Q: The target is a DUF433 domain-containing protein from Halobacteria.

Target sequence: MKSITTDADVLGGDPRLAGTRIGVAHVYRRYENGEAPEEIAAGYDGISVADVHAALAYAFDNPETLREIDREARAAVDRIRDERPVDPDEIIERA

Starting minibinder sequence: SPFGFSGDALKDYEKFRNMILSEYKKAKSTQEKIEIIEKYMEEAKKEIEKGEISDLESAVLEAIFELLQNWKKLFEKLKKEEENQ

Predicted complex (target, then binder):
């Protein structure tokens, strides 16, 4: 079972399964969207069902960390929607 | 993956949009434009589902996918109008 770690240079410092680029938040989101742990594990090379459970346990034990990760991602999308200065029709016509 | 991330969500979104527009300069028909859009929609979906990028980076690709869905609708309408004269 892999440990959960953070490194500033990997996934922007988000919690991940050690030795991988697989983020706890990504595993948690798939679980919350209805995928069974077995389905989630099957989607990644070198990841066991035990690893998925380790990520989920971290997520359930660290809800504020997961909420901040989600909040930051949602804020970025909102800024993109608010700061799109070029109409798609205009881009297409000029391309 | 055609998507290289810098850590600045707005910059990355604009870079990817402009990269896709650059491919447009090579397109010779409305159908070819639709195919380019579909290619990048699939690449964005694959990268998100792979789960080896951060949530911030996934959010940027979700925004790209949404943009491309809107462009696809526009070009599908245009193609239908071309076929009807």
């Amino acid at each position: 079972m892999k440990s959960i770690t953070t490194d500033a240079d990997v996934l922007g410092g988000d919690p991940r399964l050690a030795g991988t680029r697989i983020g706890v938040a990504h595993v948690y989101r798939r679980y919350e969207n209805g995928e069974a742990p077995e389905e989630i594990a099957a989607g990644y090379d070198g990841i066991s069902v035990a690893d998925v459970h380790a990520a989920l346990a971290y997520a359930f034990d660290n809800p504020e960390t997961l909420r901040e990760i989600d909040r930051e991602a949602r804020a970025a999308v909102d800024r993109i929607r608010d700061e799109r200065p070029v109409d798609p029709d205009e881009i297409i016509e000029r391309a | 993956s055609p998507f290289g991330f810098s850590g600045d969500a707005l910059k990355d979104y604009e870079k990817f949009r402009n990269m896709i527009l650059s491919e447009y300069k090579k397109a010779k028909s409305t159908q070819e434009k639709i195919e380019i859009i579909e290619k990048y929609m699939e690449e964005a979906k694959k990268e998100i589902e792979k789960g080896e990028i951060s949530d911030l980076e996934s959010a940027v690709l979700e925004a790209i996918f949404e943009l491309l869905q809107n462009w696809k609708k526009l070009f599908e309408k245009l193609k239908k109008e071309e076929e009807n004269q």

A: Every structure and binding outcome discussed here is a computational prediction, not a measurement.

Q: The binder's Lys50, in helix 2, only grazes target Tyr44. How does histidine in place of Lys50 change affinity?

A: It probably leaves it unchanged. Histidine is just as peripheral, so the starting design remains the parent, the best design so far, on which each round builds.

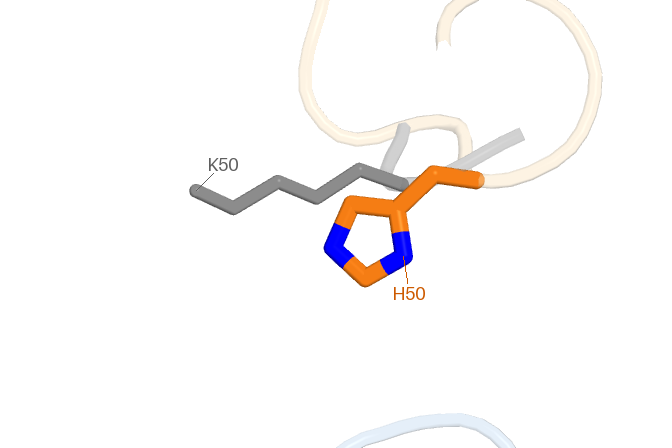
Histidine (orange) in place of Lys50 (gray), with no target residue (blue) near enough to be drawn. In every panel, a dashed line is a polar contact in that particular model; some don't hold up in repeat predictions, and the text doesn't count them.

Q: The binder's Tyr13, in helix 1, rests against target Ile80. Does phenylalanine in place of Tyr13 give better affinity than the parent has?

A: No, predicted affinity is about equal, and tyrosine stays. Phenylalanine also meets Ile80, suggesting that the hydroxyl adds little.

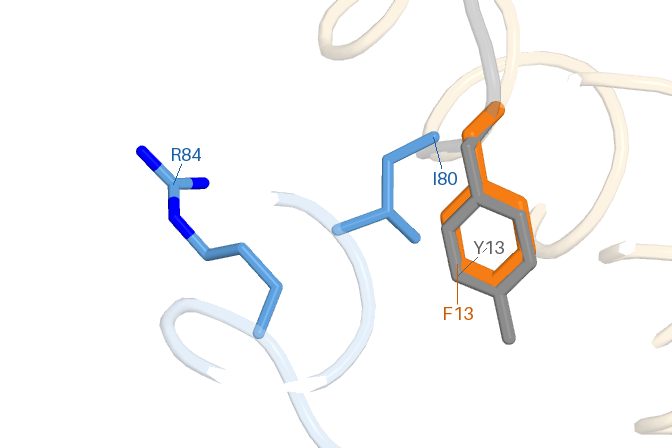
Phenylalanine in place of Tyr13, with target Ile80 and Arg84.

Q: In helix 3, binder Ala59 touches target Ala73. Does phenylalanine in place of Ala59 strengthen binding?

A: No, modelled binding stays about the same, so alanine remains. The binder adopts a different pose, with the ring against target Arg74, Val77 and Asp78, perhaps because it lacks room in the original arrangement.

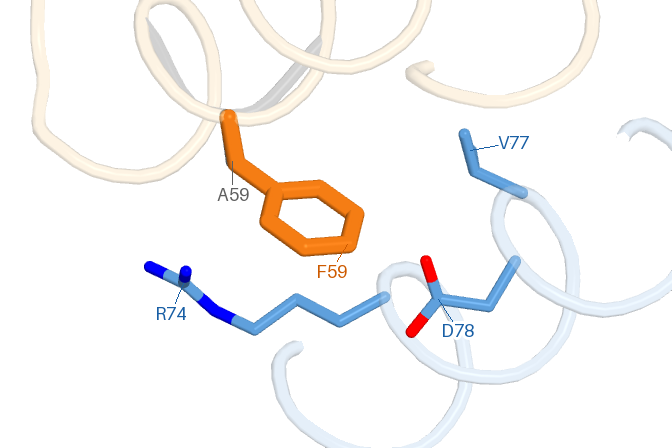
Phenylalanine in place of Ala59, the old binder overlaid on the new pose, with target Arg74, Val77 and Asp78.

Q: Binder Asp55, in helix 3, forms a salt bridge with target Arg29 and touches Ile69. What does phenylalanine in place of Asp55 do to affinity?

A: It probably raises it greatly, and this design becomes the parent. Phe55 nestles among target Ala25, His26, Arg29, Ile69, Asp70 and Ala73, and makes a backbone hydrogen bond to target Asp14. Binder Glu62 takes over the Arg29 salt bridge, and binder Leu56 replaces Ala59 against Ala73. The ring likely fills a pocket that the small, charged aspartate leaves mostly empty.

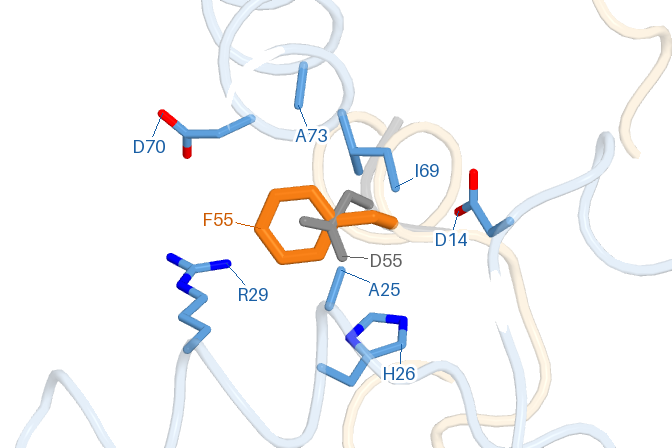
Phenylalanine in place of Asp55, with target Ala25, His26, Arg29 and Ile69.

Q: With Phe55 in that pocket, does histidine in place of Phe55 improve on the parent's affinity?

A: No, predicted affinity is far poorer. Histidine keeps the backbone hydrogen bond but meets only Ala25 and Ile69 of the target's pocket. Its smaller, more polar ring seems a poor filler, and phenylalanine stays.

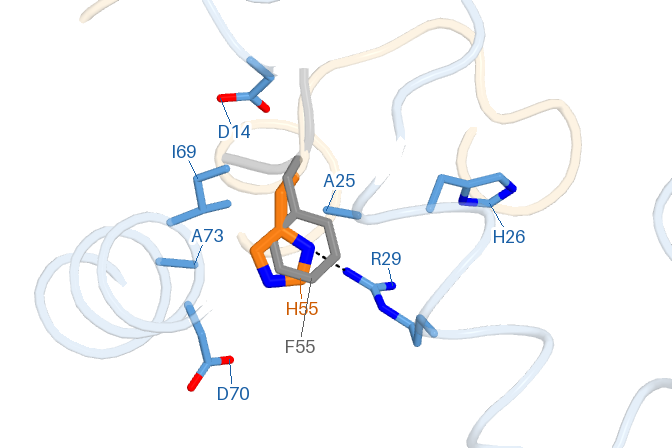
Histidine in place of Phe55, with target Ala25, His26, Arg29 and Ile69.

Q: Back at binder Tyr13, which lies on target Ile80, does glutamine in place of Tyr13 tighten binding?

A: No, computed binding is about the same, so the parent stands. Glutamine keeps the Ile80 contact and hydrogen bonds to target Glu83, while some packing elsewhere rearranges. Apparently this position does not need a ring.

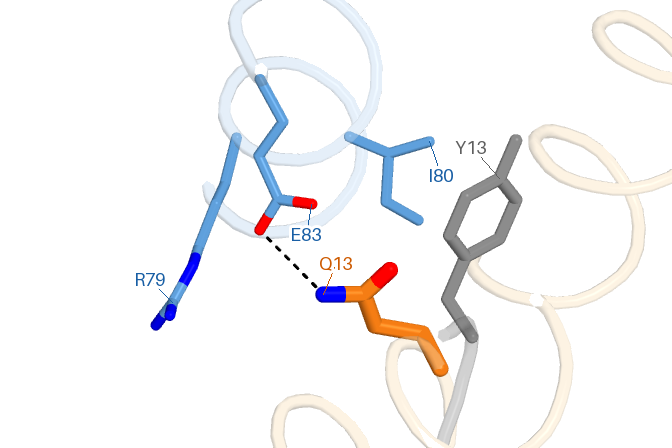
Glutamine in place of Tyr13, with target Arg79, Ile80 and Glu83.

Q: Binder Ala59 now only brushes target Ala73 and Val77. How does glycine in place of Ala59 affect affinity?

A: It probably lowers it, so alanine is kept. Glycine retains just a faint touch on Val77, and a new backbone hydrogen bond from binder Glu49 to target Arg30 does not compensate. Glycine's flexibility may destabilize helix 3.

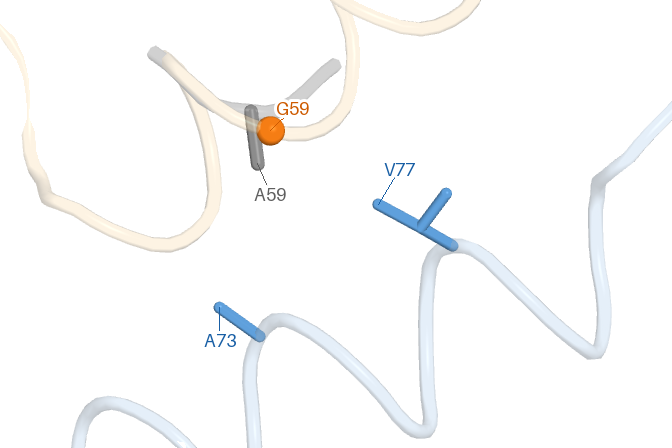
Glycine in place of Ala59, with target Ala73 and Val77.

Q: Binder Phe55 spans the target's pocket from Ala25 to Ala73. Does leucine in place of Phe55 give better affinity than the parent has?

A: No, poorer affinity is predicted, and phenylalanine stays. Leucine loses target His26 and Asp70 and the backbone bond to target Asp14, although binder Ser58 gains a hydrogen bond to His26. Being hydrophobic seems insufficient without the broad, flat ring.

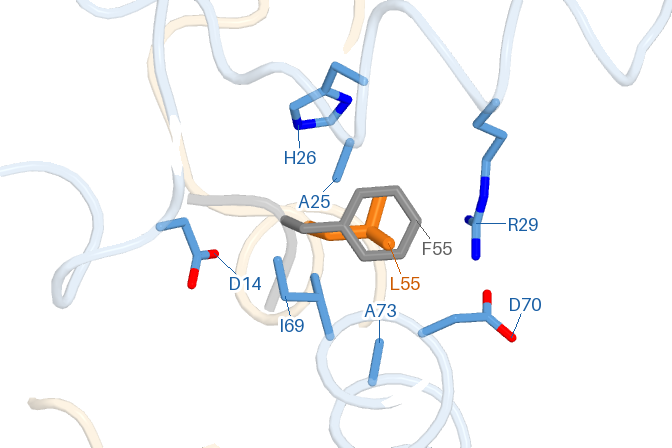
Leucine in place of Phe55, with target Asp14, His26, Ile69 and Asp70.

Q: Binder Glu14, in helix 1, sits near the likewise negative target Glu83. Does aspartate in place of Glu14 strengthen binding?

A: Yes, modelled binding is stronger, and the substitution carries forward. The binder's new Asp14 lies against target Arg84 and forms a salt bridge with it. Binder Tyr13, Ala59 and Leu67 gain contacts with target Arg84, Ala73 and Val86, respectively. The shorter side chain plausibly trades repulsion for attraction.

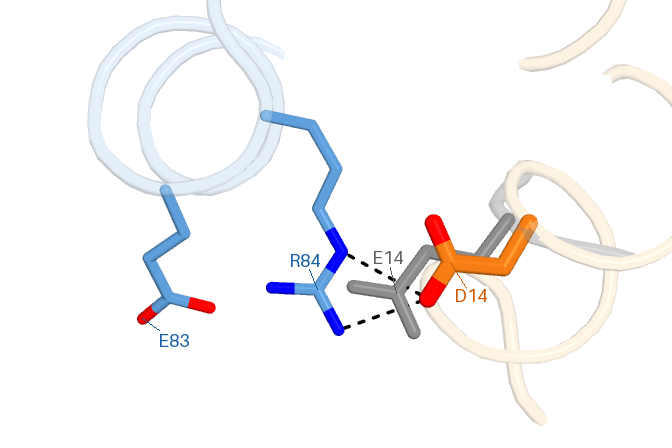
Aspartate in place of Glu14, with target Glu83 and Arg84.

Q: The binder's loop residue Glu52 leans on target Arg21 and makes a backbone hydrogen bond to it. How does tryptophan in place of Glu52 change affinity?

A: It probably lowers it sharply, so glutamate stays. The backbone bond survives, but the packing against Arg21 goes, as do binder Asp14's salt bridge and binder Leu67's contact. A flexible, negative side chain likely suits this arginine better than a bulky, neutral one.

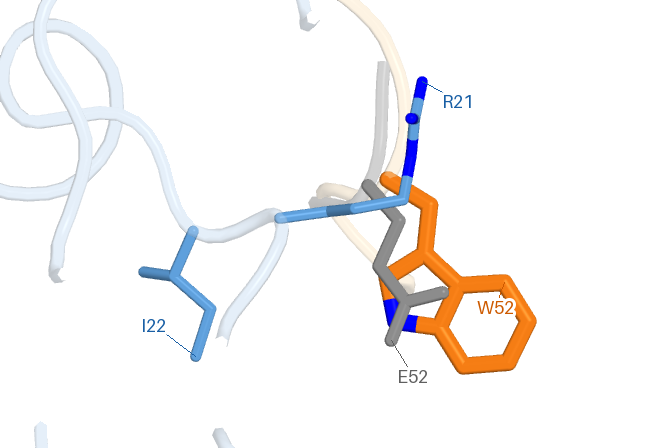
Tryptophan in place of Glu52, with target Arg21 and Ile22.

Q: Binder Phe55 supplies both pocket packing and a backbone hydrogen bond. Does glycine in place of Phe55 improve on the parent's affinity?

A: No, expected affinity is far poorer, and the parent stands. Only the backbone bond remains at this position, the pose shifts, and binder Tyr13 and Asp14 lose target Arg84. The ring appears to anchor the wider interface.

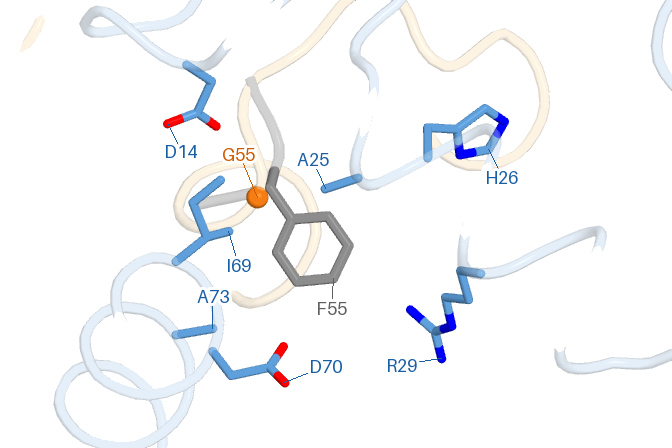
Glycine in place of Phe55, with target Asp14, Ala25, Arg29 and Ile69.

Q: In the loop, binder Ser54 touches target Leu11. Does valine in place of Ser54 make binding stronger?

A: No, predicted binding becomes much weaker, so serine stays. Valine still meets Leu11, but neighbouring Phe55 loses its backbone bond to target Asp14 and its contact with target Asp70. The branched side chain may distort the loop that positions the ring.

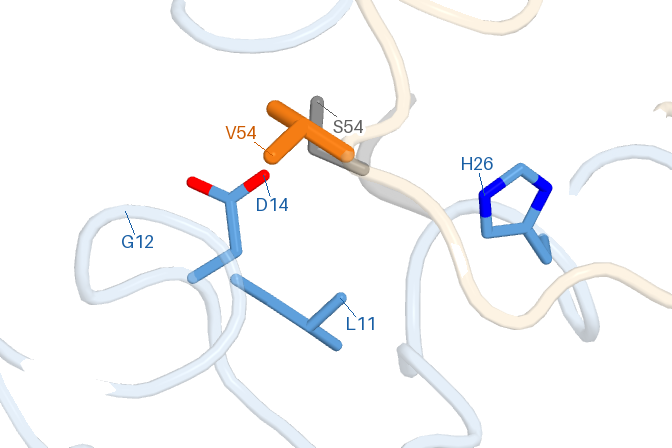
Valine in place of Ser54, with target Leu11, Gly12, Asp14 and His26.

Q: Binder Leu67, in helix 3, rests on target Val86. What does tyrosine in place of Leu67 do to affinity?

A: It probably lowers it, and leucine is retained. Tyrosine finds no lasting target contact, and binder Tyr13 and Asp14 lose target Arg84. The larger ring may fit poorly here.

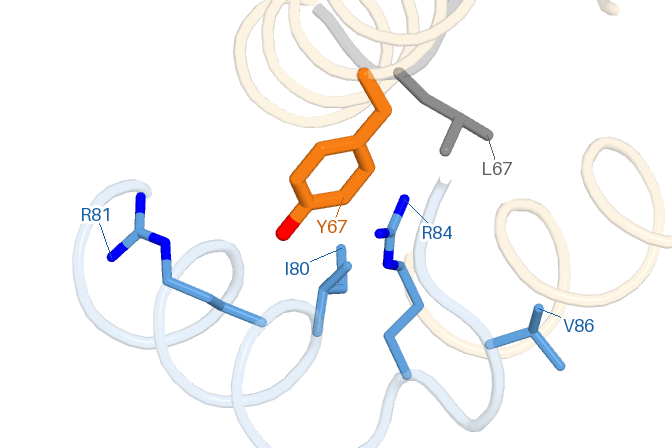
Tyrosine in place of Leu67, with target Ile80, Arg81, Arg84 and Val86.

Q: Further along helix 3, binder Leu74 contacts target Pro88. Does glutamine in place of Leu74 give better affinity than the parent has?

A: No, computed affinity is about equal, so leucine stays. Glutamine hydrogen bonds to the Pro88 backbone and touches target Pro88, Ile91 and Ile92. The cost of stripping water from its amide may offset the added contacts.

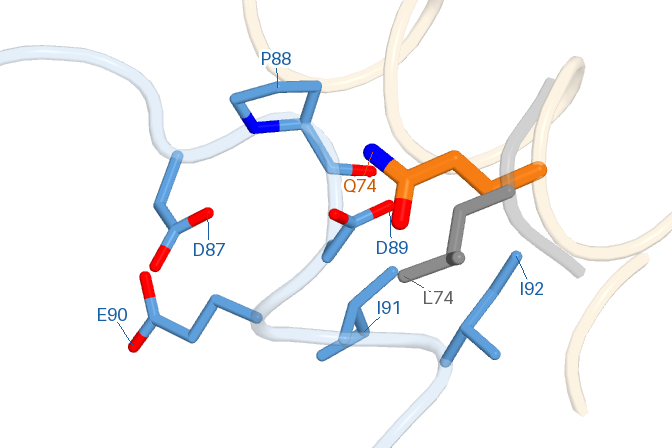
Glutamine in place of Leu74, with target Pro88, Ile91 and Ile92.

Q: Binder Phe55 sits among target His26, Arg29, Ile69 and their neighbours. Does tyrosine in place of Phe55 strengthen binding?

A: No, modelled binding stays about the same, and phenylalanine remains. Tyrosine makes the same contacts, suggesting that the shared six-membered ring is what matters.

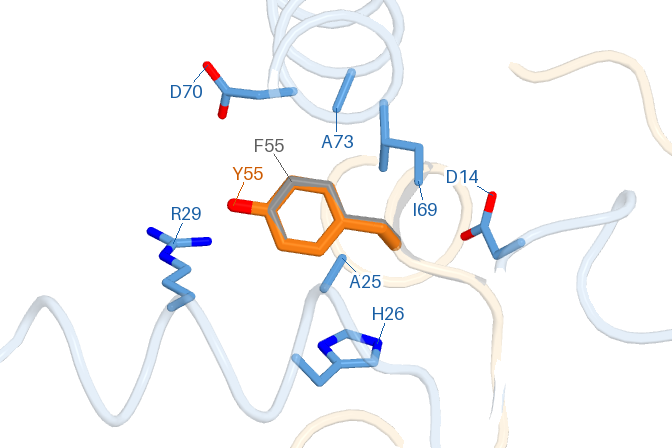
Tyrosine in place of Phe55, with target His26, Arg29, Ile69 and Asp70.

Q: Binder Ala63, in helix 3, scarcely reaches target Ile80. How does glutamine in place of Ala63 change affinity?

A: It probably raises it, and this design becomes the parent. Glutamine lies along target Val77 and Ile80 and hydrogen bonds to target Arg81, though binder Ala59 loses target Ala73. Its length likely bridges a gap while bringing its polar tip to a partner.

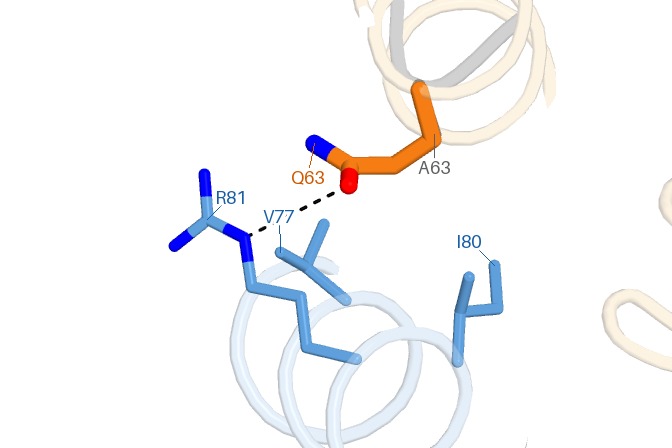
Glutamine in place of Ala63, with target Val77, Ile80 and Arg81.

Q: Which design is best overall?

A: The one with phenylalanine in place of Asp55, aspartate in place of Glu14 and glutamine in place of Ala63. It is predicted to bind far better than the start, with a confidently modelled interface.

Its sequence: SPFGFSGDALKDYDKFRNMILSEYKKAKSTQEKIEIIEKYMEEAKKEIEKGEISFLESAVLEQIFELLQNWKKLFEKLKKEEENQ

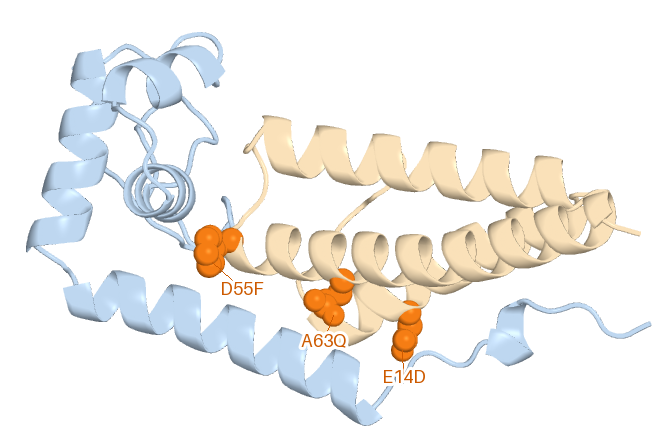
The final complex, target pale blue and binder pale orange, with side chains that differ from the start as orange spheres.

Q: What does this target want from a binder?

A: Above all, the predictions favor phenylalanine or tyrosine at binder position 55, in the pocket around target Ala25, His26, Arg29 and Ile69. In the preceding loop, they favor glutamate at 52 against target Arg21 and a small serine at 54. They also prefer a short acid at 14 for target Arg84, glutamine at 63 for target Val77, Ile80 and Arg81, and leucine over tyrosine at 67. Positions 13, 50 and 74 tolerate the substitutions tried.

The model also shows untested supports: binder Glu62 and Glu66 pair with target Arg29 and Arg81, and binder Tyr24, Trp71 and Phe75 gather around target Ile91.

The predictions disfavor aspartate, histidine, leucine or glycine at 55, tryptophan at 52, valine at 54 and glycine at 59.